A tyrosine sits just past the start of the target chain, where a short loop gives way to helix. The target is the DNA-binding protein H-NS from Gammaproteobacteria, and the site runs from that loop along the helical stretch that follows. Facing it was an 89-residue minibinder, modified one candidate at a time. Each candidate was compared with the parent, meaning the best design up to that point. All structures and outcomes here were computed by a structural model, and although plausible, none was checked by experiment.

The target sequence: MTDYQNLSESELQAVIESAEKALKNIQANKRKDVIAQIKELAATIDVTVDIHESDKKSARKGVKVPVKYRHPEDPDKTWTGRGVMPTWLQSLINAGHDRSEFEV

The starting binder: SPLSGGEMGRMERERERQRRNRRYSRRIDRNARIANRLMAEIAAVNAALKTGIGERELEALKARLSALYDRAAAVIQTNLDLLKAIIAE

Co-folded model of the target and the binder:
Amino acid sequence: MTDYQNLSESELQAVIESAEKALKNIQANKRKDVIAQIKELAATIDVTVDIHESDKKSARKGVKVPVKYRHPEDPDKTWTGRGVMPTWLQSLINAGHDRSEFEV
Amino acid sequence: SPLSGGEMGRMERERERQRRNRRYSRRIDRNARIANRLMAEIAAVNAALKTGIGERELEALKARLSALYDRAAAVIQTNLDLLKAIIAE
């Protein structure tokens, strides 16, 4: 247990600087985390409206294979292999299937 | 020889400040341990987020992470305030 009133000025300043740095890092990490959540939400809208933004690079450079994986029972459930794996595919993998089983 | 009334008042204020600063020091130590535990929980939640989980679980972990950041910041800010109070005399 430290009695902080007995620390030297340099020791006390080091403790304060460490606390200020930790607070700054926490605030920066929270801001980064909030920004990531905003980008993820925008990507959800962009996946609905903005498959085009991921495809923006592809559309400018020509069409790559548009989908790489397809659900065996629902042809509308697809994945290009880029970005976050969709829940339908993650669920199948968690159930013990191999990803290659759904490759088109 | 007994101290003057002004000196007795000054000594009593000094003893009260020392008692206050010892109380603050105990809070600072406790809060530092709390902050370290919160930082460890933040690291664990961040590790869980990287493993790829379901959408409902992901949303819950993100909310928990936000709350952990807020709690850690509050505890550290309290310690900054207490440290500054000790310095200010």

The binder's first helix lay against the target's opening residues, including that tyrosine, Tyr4. Its second helix ran along the target, past Ile16, Ala19, Leu23 and Ile26 to the charged Lys30, Asp33 and Glu40.

The sequence containing K62R was predicted to bind the target far more tightly. In the binder's second helix, Lys62 had rested against the target's Gln37 and formed a salt bridge with Glu40, and arginine did the same. The contacts alone did not explain so large a gain, though arginine's broad, flat charged group may pair better with a carboxylate. This candidate became the parent.

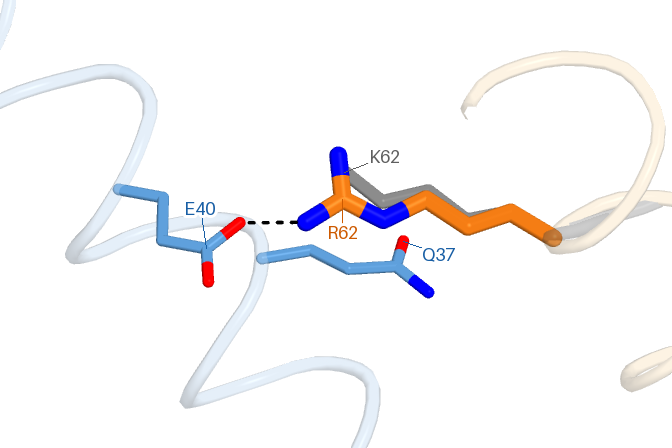
K62R beside the target's Gln37 and Glu40, with the old binder laid onto the new pose, the old side chain in gray, the new one in orange and target residues in blue. Dashes in these pictures mark polar contacts in a single prediction; some don't hold up in repeat predictions, and the text doesn't count them.

The N21H variant was expected to bind much worse than the parent. Asn21, in the binder's first helix, had hydrogen-bonded to the target's Gln5, whereas histidine only leaned on it. The binder's Gln18 and Ile86 also lost their hold on Gln5, and its Asp29 lost a hydrogen bond to the target's Tyr4. The bulkier ring probably unsettled a network of polar contacts, and Asn21 stayed.

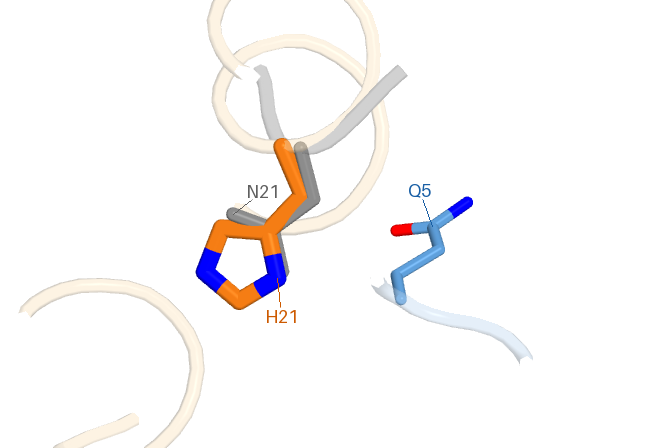
N21H next to the target's Gln5.

By prediction, the Q77R mutant should bind about as avidly as the parent. Gln77 in the second helix only grazed the target's Leu23, and arginine grazed Leu23 and Gln27. A position so peripheral apparently had little use for extra length or charge, and the replacement was not kept.

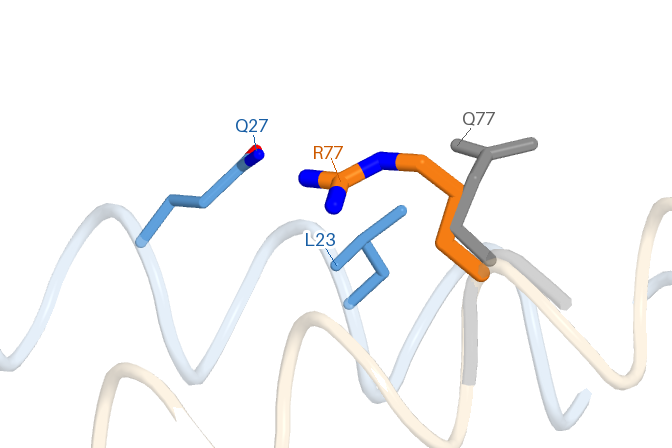
Q77R with the target's Leu23 and Gln27.

Carrying D70G+A73V, the binder was modelled as attaching far less firmly. In the parent's second helix, Asp70 formed a salt bridge with the target's Lys30, while Ala73 sat lightly against Leu23 and Ile26. The candidate had no reliable placement on the target. Glycine removed the charge and tends to loosen helices, and branched valine may have crowded the interface, but the blame could not be divided. Both were dropped.

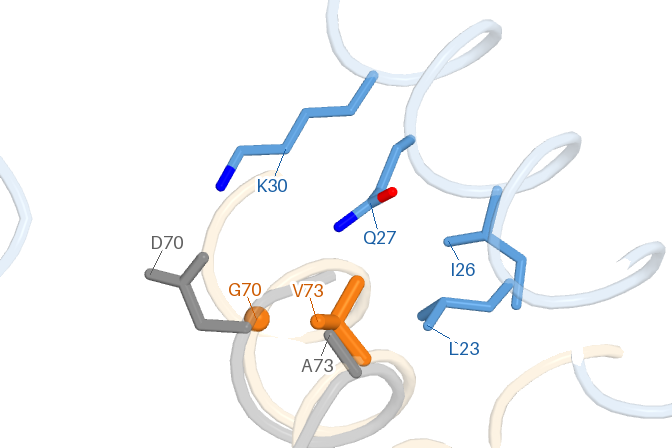
D70G+A73V opposite the target's Leu23, Ile26, Gln27 and Lys30.

When R22E went into the binder, predicted affinity fell sharply. Arg22 in the first helix had brushed the target's Asp3 and Gln5. Glutamate brushed Met1 and Gln5 instead, and the binder's Ser25 stopped packing against Asp3. Trading a positive charge for a negative one near the target's acidic Asp3 was a likely cause, so the arginine remained.

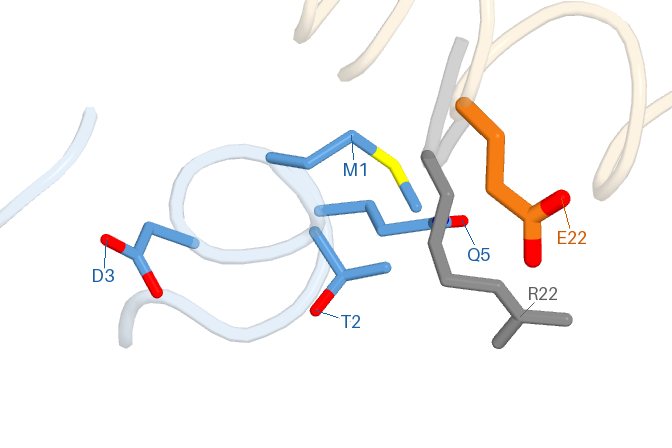
R22E near the target's Met1, Thr2, Asp3 and Gln5.

Computed binding by the D29Y variant trailed that of the parent by a wide margin. Asp29, in the first helix, had hydrogen-bonded to the backbone of the target's Thr2 and to Tyr4. With tyrosine in its place, the model could not settle on a trustworthy complex. A large aromatic ring presumably could not reproduce those close polar contacts, and it was discarded.

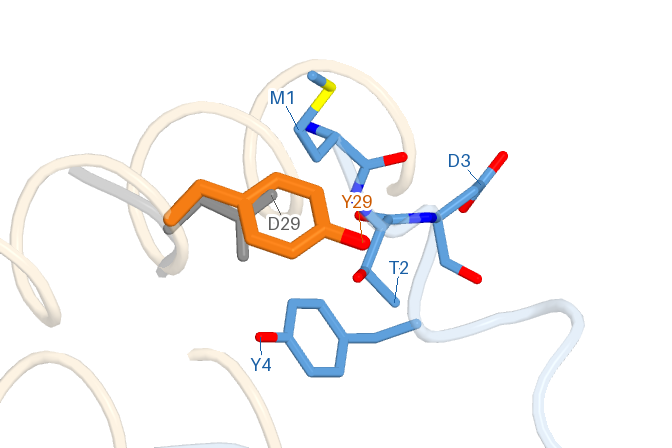
D29Y laid onto the parent's pose, with the target's Met1, Thr2, Asp3 and Tyr4.

The sequence containing L65H+Y69Q was predicted to bind with essentially unchanged tightness. In the second helix, Leu65 had only skimmed the target's Asp33, while Tyr69 lay across Ile26, Asn29 and Lys30. Both new side chains hydrogen-bonded to Asp33, and Gln69 kept the packing on Ile26 and Lys30. The binder's Ser66 gained a hydrogen bond to Lys30, while its Ile87 left the target's Ile16. New polar contacts seemed to offset lost packing, and the parent stood.

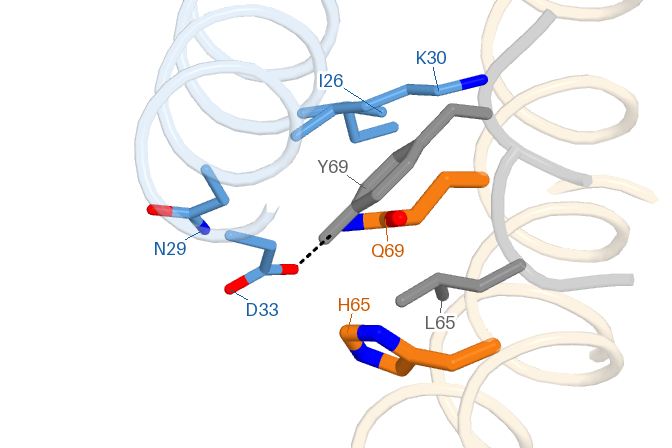
L65H+Y69Q with the target's Ile26, Asn29, Lys30 and Asp33.

The D29P variant was expected to bind far worse. It gave up the hydrogen bonds from the binder's Asp29 to the target's Thr2 and Tyr4, and no dependable pose emerged. Proline has no polar side chain and also disrupts helices, so it may have damaged both the contact and the first helix itself. It was set aside.

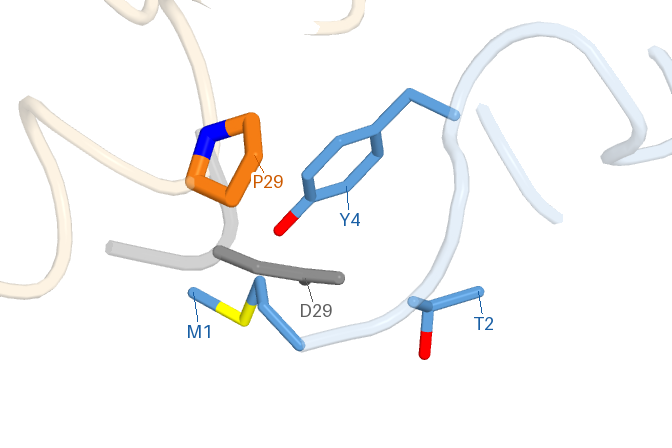
D29P with the target's Met1, Thr2 and Tyr4.

The A35L mutant should, according to the model, bind more avidly than the parent. Ala35 in the first helix had touched the target's Val84, outside the main site, yet leucine made no consistent target contact. Elsewhere, the binder's Ile76 gained packing against the target's Ala22. The benefit may have been indirect, perhaps through better packing between the binder's own helices. This candidate became the parent.

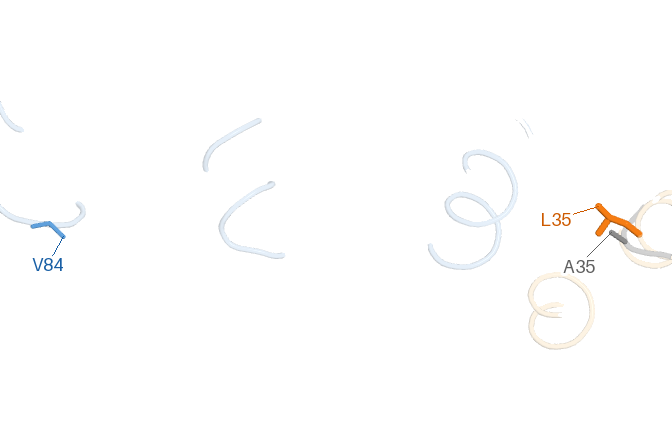
A35L and the target's Val84.

Carrying D29N+E55R, the binder was predicted to attach more firmly. In the first helix, Asn29 kept aspartate's packing on the target's Met1 and its hydrogen bond to the Thr2 backbone, but now packed against Tyr4 instead of hydrogen-bonding to it. The binder's Ser25 lost its bond to Asp3 while gaining one to the Thr2 backbone and packing on Tyr4. At the target's Gln5, the binder's Arg22 gained packing, Asn21 lost it, and Gln18 lost a backbone hydrogen bond.

Position 55, in the second helix, had no lasting target contact as either glutamate or arginine. Both replacements made the binder less negative, which might suit a site with several acidic residues, but neither was tested alone. The pair was carried forward as the new parent.

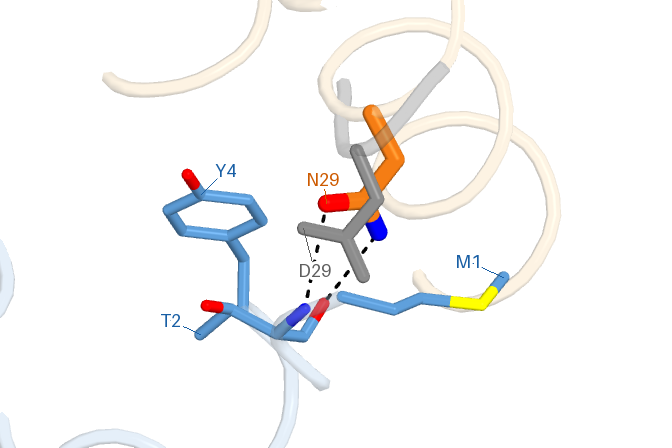
D29N with the target's Met1, Thr2 and Tyr4.

With A72Q in the binder, modelled affinity dropped steeply. Ala72 in the second helix had nestled against the target's Ile26, and with glutamine the complex could not be placed with confidence. A longer, polar side chain probably did not fit where a methyl group met a hydrophobic surface. Alanine was retained.

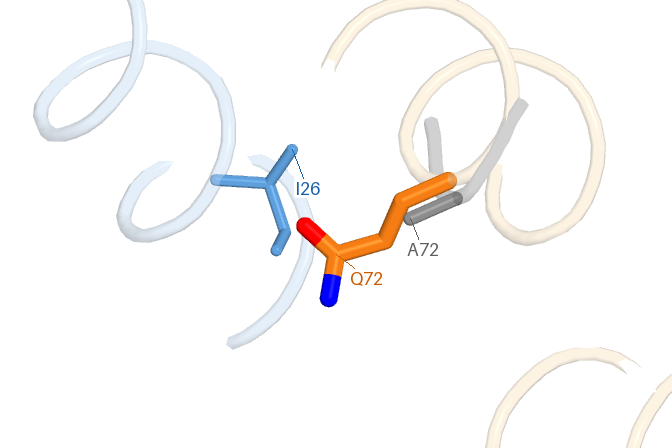
A72Q laid onto the parent's pose, beside the target's Ile26.

Predicted binding by the A72W variant fell far behind that of the parent. Again the contact between the binder's Ala72 and the target's Ile26 gave way to an uncertain pose. Tryptophan is largely hydrophobic, so its rejection suggested that the trouble was lack of room more than polarity.

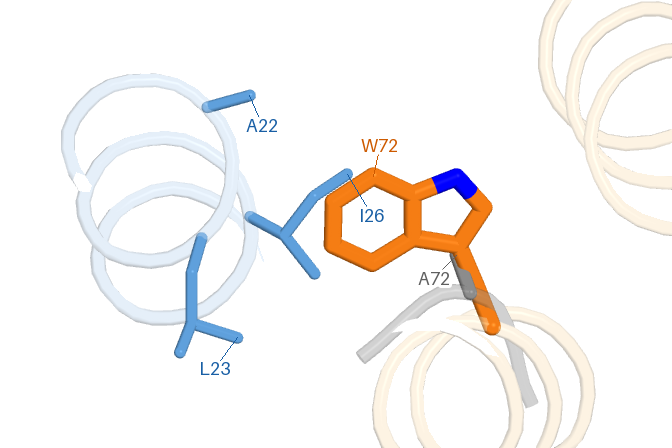
A72W laid onto the parent's pose, with the target's Ala22, Leu23 and Ile26.

The sequence containing Y69L was computed to bind more loosely. Leucine packed on the same target residues as the binder's Tyr69, namely Ile26, Asn29 and Lys30, although the distant Ser25 of the binder lost a hydrogen bond to the target's Gln5. The contacts offered little explanation. Leucine may have covered this partly polar patch less well than tyrosine, without the hydrogen bonding that glutamine had supplied. Tyr69 stayed.

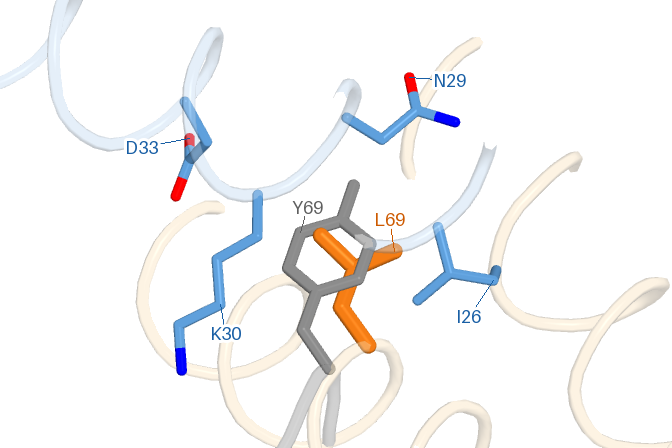
Y69L against the target's Ile26, Asn29, Lys30 and Asp33.

The L58M+Q77H variant was expected to bind about as well as the parent. Both positions lay in the second helix. Methionine, like Leu58, hardly reached the target's Glu40, while histidine turned the glancing touch of Gln77 on the target's Leu23 into real packing. That added contact brought the pair no evident benefit, and neither replacement was adopted.

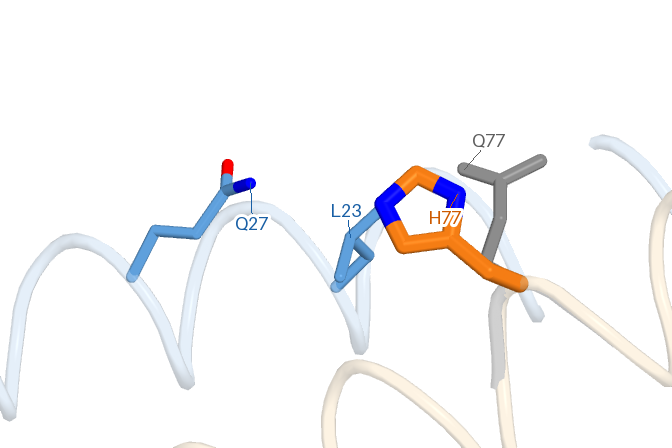
Q77H with the target's Leu23 and Gln27.

The model indicated that the L83K mutant should bind far less avidly. Leu83, late in the second helix, had packed against the target's Tyr4, Val15 and Ile16. With lysine there, no convincing bound arrangement was found. Burying a charge among such hydrophobic neighbours is costly, which likely explained the loss, and leucine was kept.

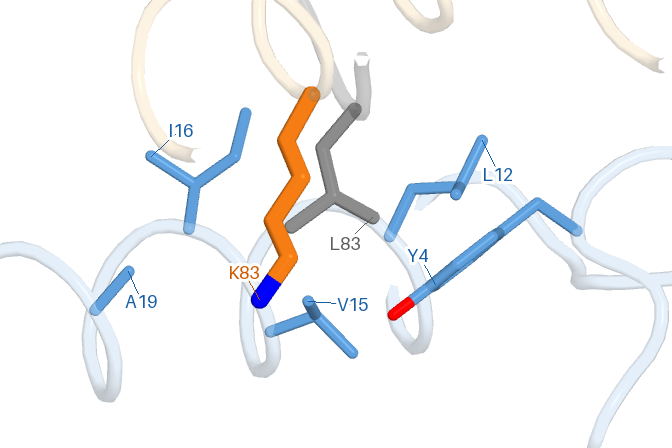
L83K among the target's Tyr4, Leu12, Val15, Ile16 and Ala19.

Carrying A72R, the binder was predicted to attach much less firmly. It adopted a different pose, in which position 72 had left the target's Ile26 and lay against its Arg31, putting like charges close together. As with glutamine and tryptophan, the original space was probably too small. The parent was unchanged.

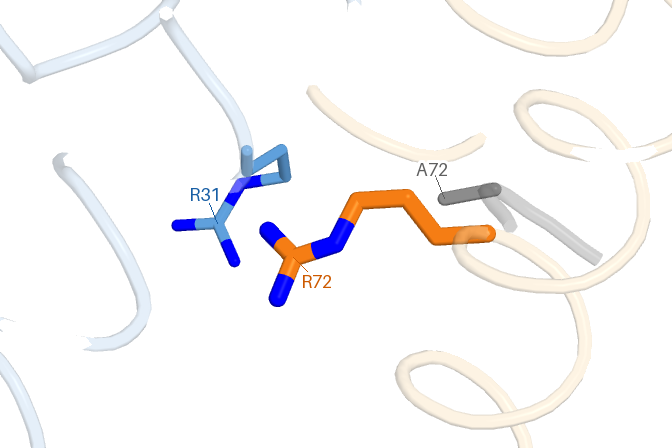
A72R by the target's Arg31, with the old binder laid onto the new pose.

When Y69L+I86A was introduced, computed affinity fell a long way. In the parent's second helix, Tyr69 covered the target's Ile26, Asn29 and Lys30, and Ile86 lightly touched Tyr4, Gln5 and Leu12. The candidate's position on the target was unreliable. Because Y69L alone had cost less, shortening Ile86 appeared to add to the harm, at least in this combination. The pair was rejected.

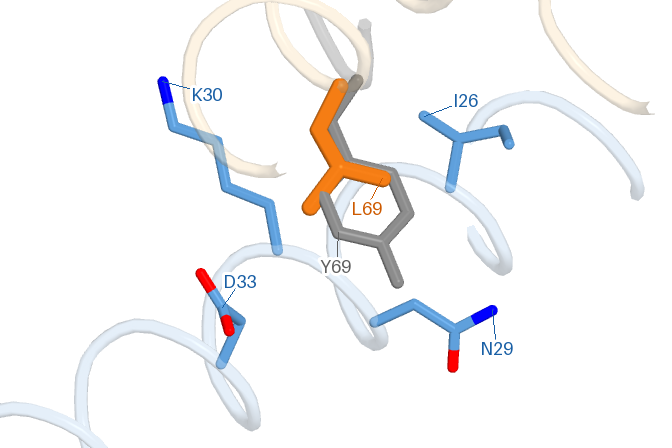
Y69L laid onto the parent's pose, with the target's Ile26, Asn29, Lys30 and Asp33.

Modelled binding by the R22Q+L83E variant lagged far behind that of the parent. Gln22 in the first helix packed on the target's Gln5, as arginine had. Glu83 in the second hydrogen-bonded to the target's Tyr4 and still packed on Tyr4 and Ile16, but lost Val15. At Gln5, the binder's Gln18 regained a backbone hydrogen bond while Ser25 lost its bond. A charge in the hydrophobic patch was a plausible culprit, as with L83K, but losing the arginine could also have mattered. Neither replacement was kept.

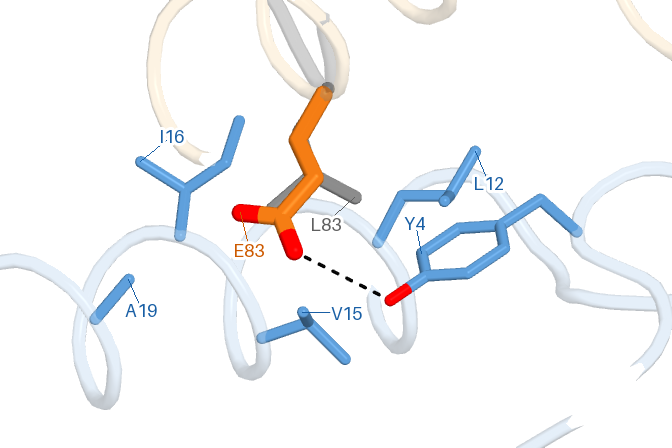
L83E among the target's Tyr4, Leu12, Val15, Ile16 and Ala19.

The best design overall combined D29N+A35L+E55R+K62R. It was predicted to bind far better than the starting binder, with a confidently modelled interface.

The final sequence: SPLSGGEMGRMERERERQRRNRRYSRRINRNARILNRLMAEIAAVNAALKTGIGRRELEALRARLSALYDRAAAVIQTNLDLLKAIIAE

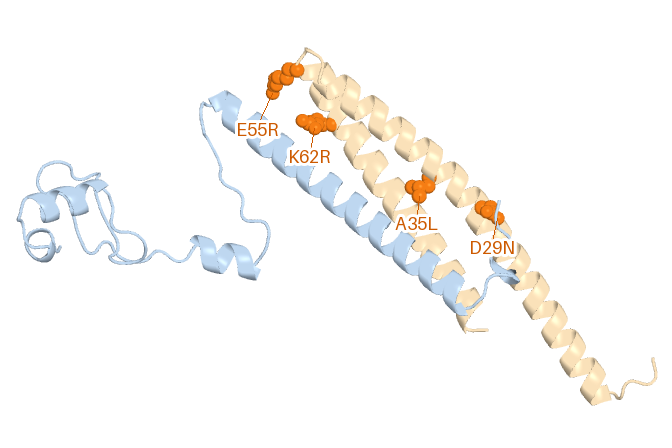
The whole final complex, with the target in pale blue, the binder in pale orange and the side chains that differ from the start as orange spheres.

At the target's opening loop, the predictions favored compact polar side chains on the binder. Ser25 and Asn29 hydrogen-bonded to the target's backbone and, with Ile28, packed around its Tyr4. Asparagine was preferred to histidine at binder position 21, and arginine to glutamate at 22. Tyrosine and proline at 29 were both strongly disfavored.

Along the target's helix, the predictions favored a hydrophobic stripe, made up of the binder's Ile76, Leu80, Leu83 and Ile87, with Met39 and Ala72 against the target's Ile26. Position 72 needed to stay small and position 83 did best uncharged, while Ile86 seemed worth keeping. At position 69 tyrosine beat leucine, though glutamine matched it when paired with His65.

Around that stripe, the favored design matched the target's charges. The binder's Arg62 paired with Asp33 and Glu40, its Asp70 with Lys30, and its Lys84 with Glu20. Leu35 and the Asn29 and Arg55 pairing were also favored, whereas the replacements tried at 58 and 77 made little apparent difference. The main things to avoid, by these predictions, were bulk where the helices met closely, charge in the hydrophobic patch, and disruption of the hydrogen bonds around the target's Tyr4.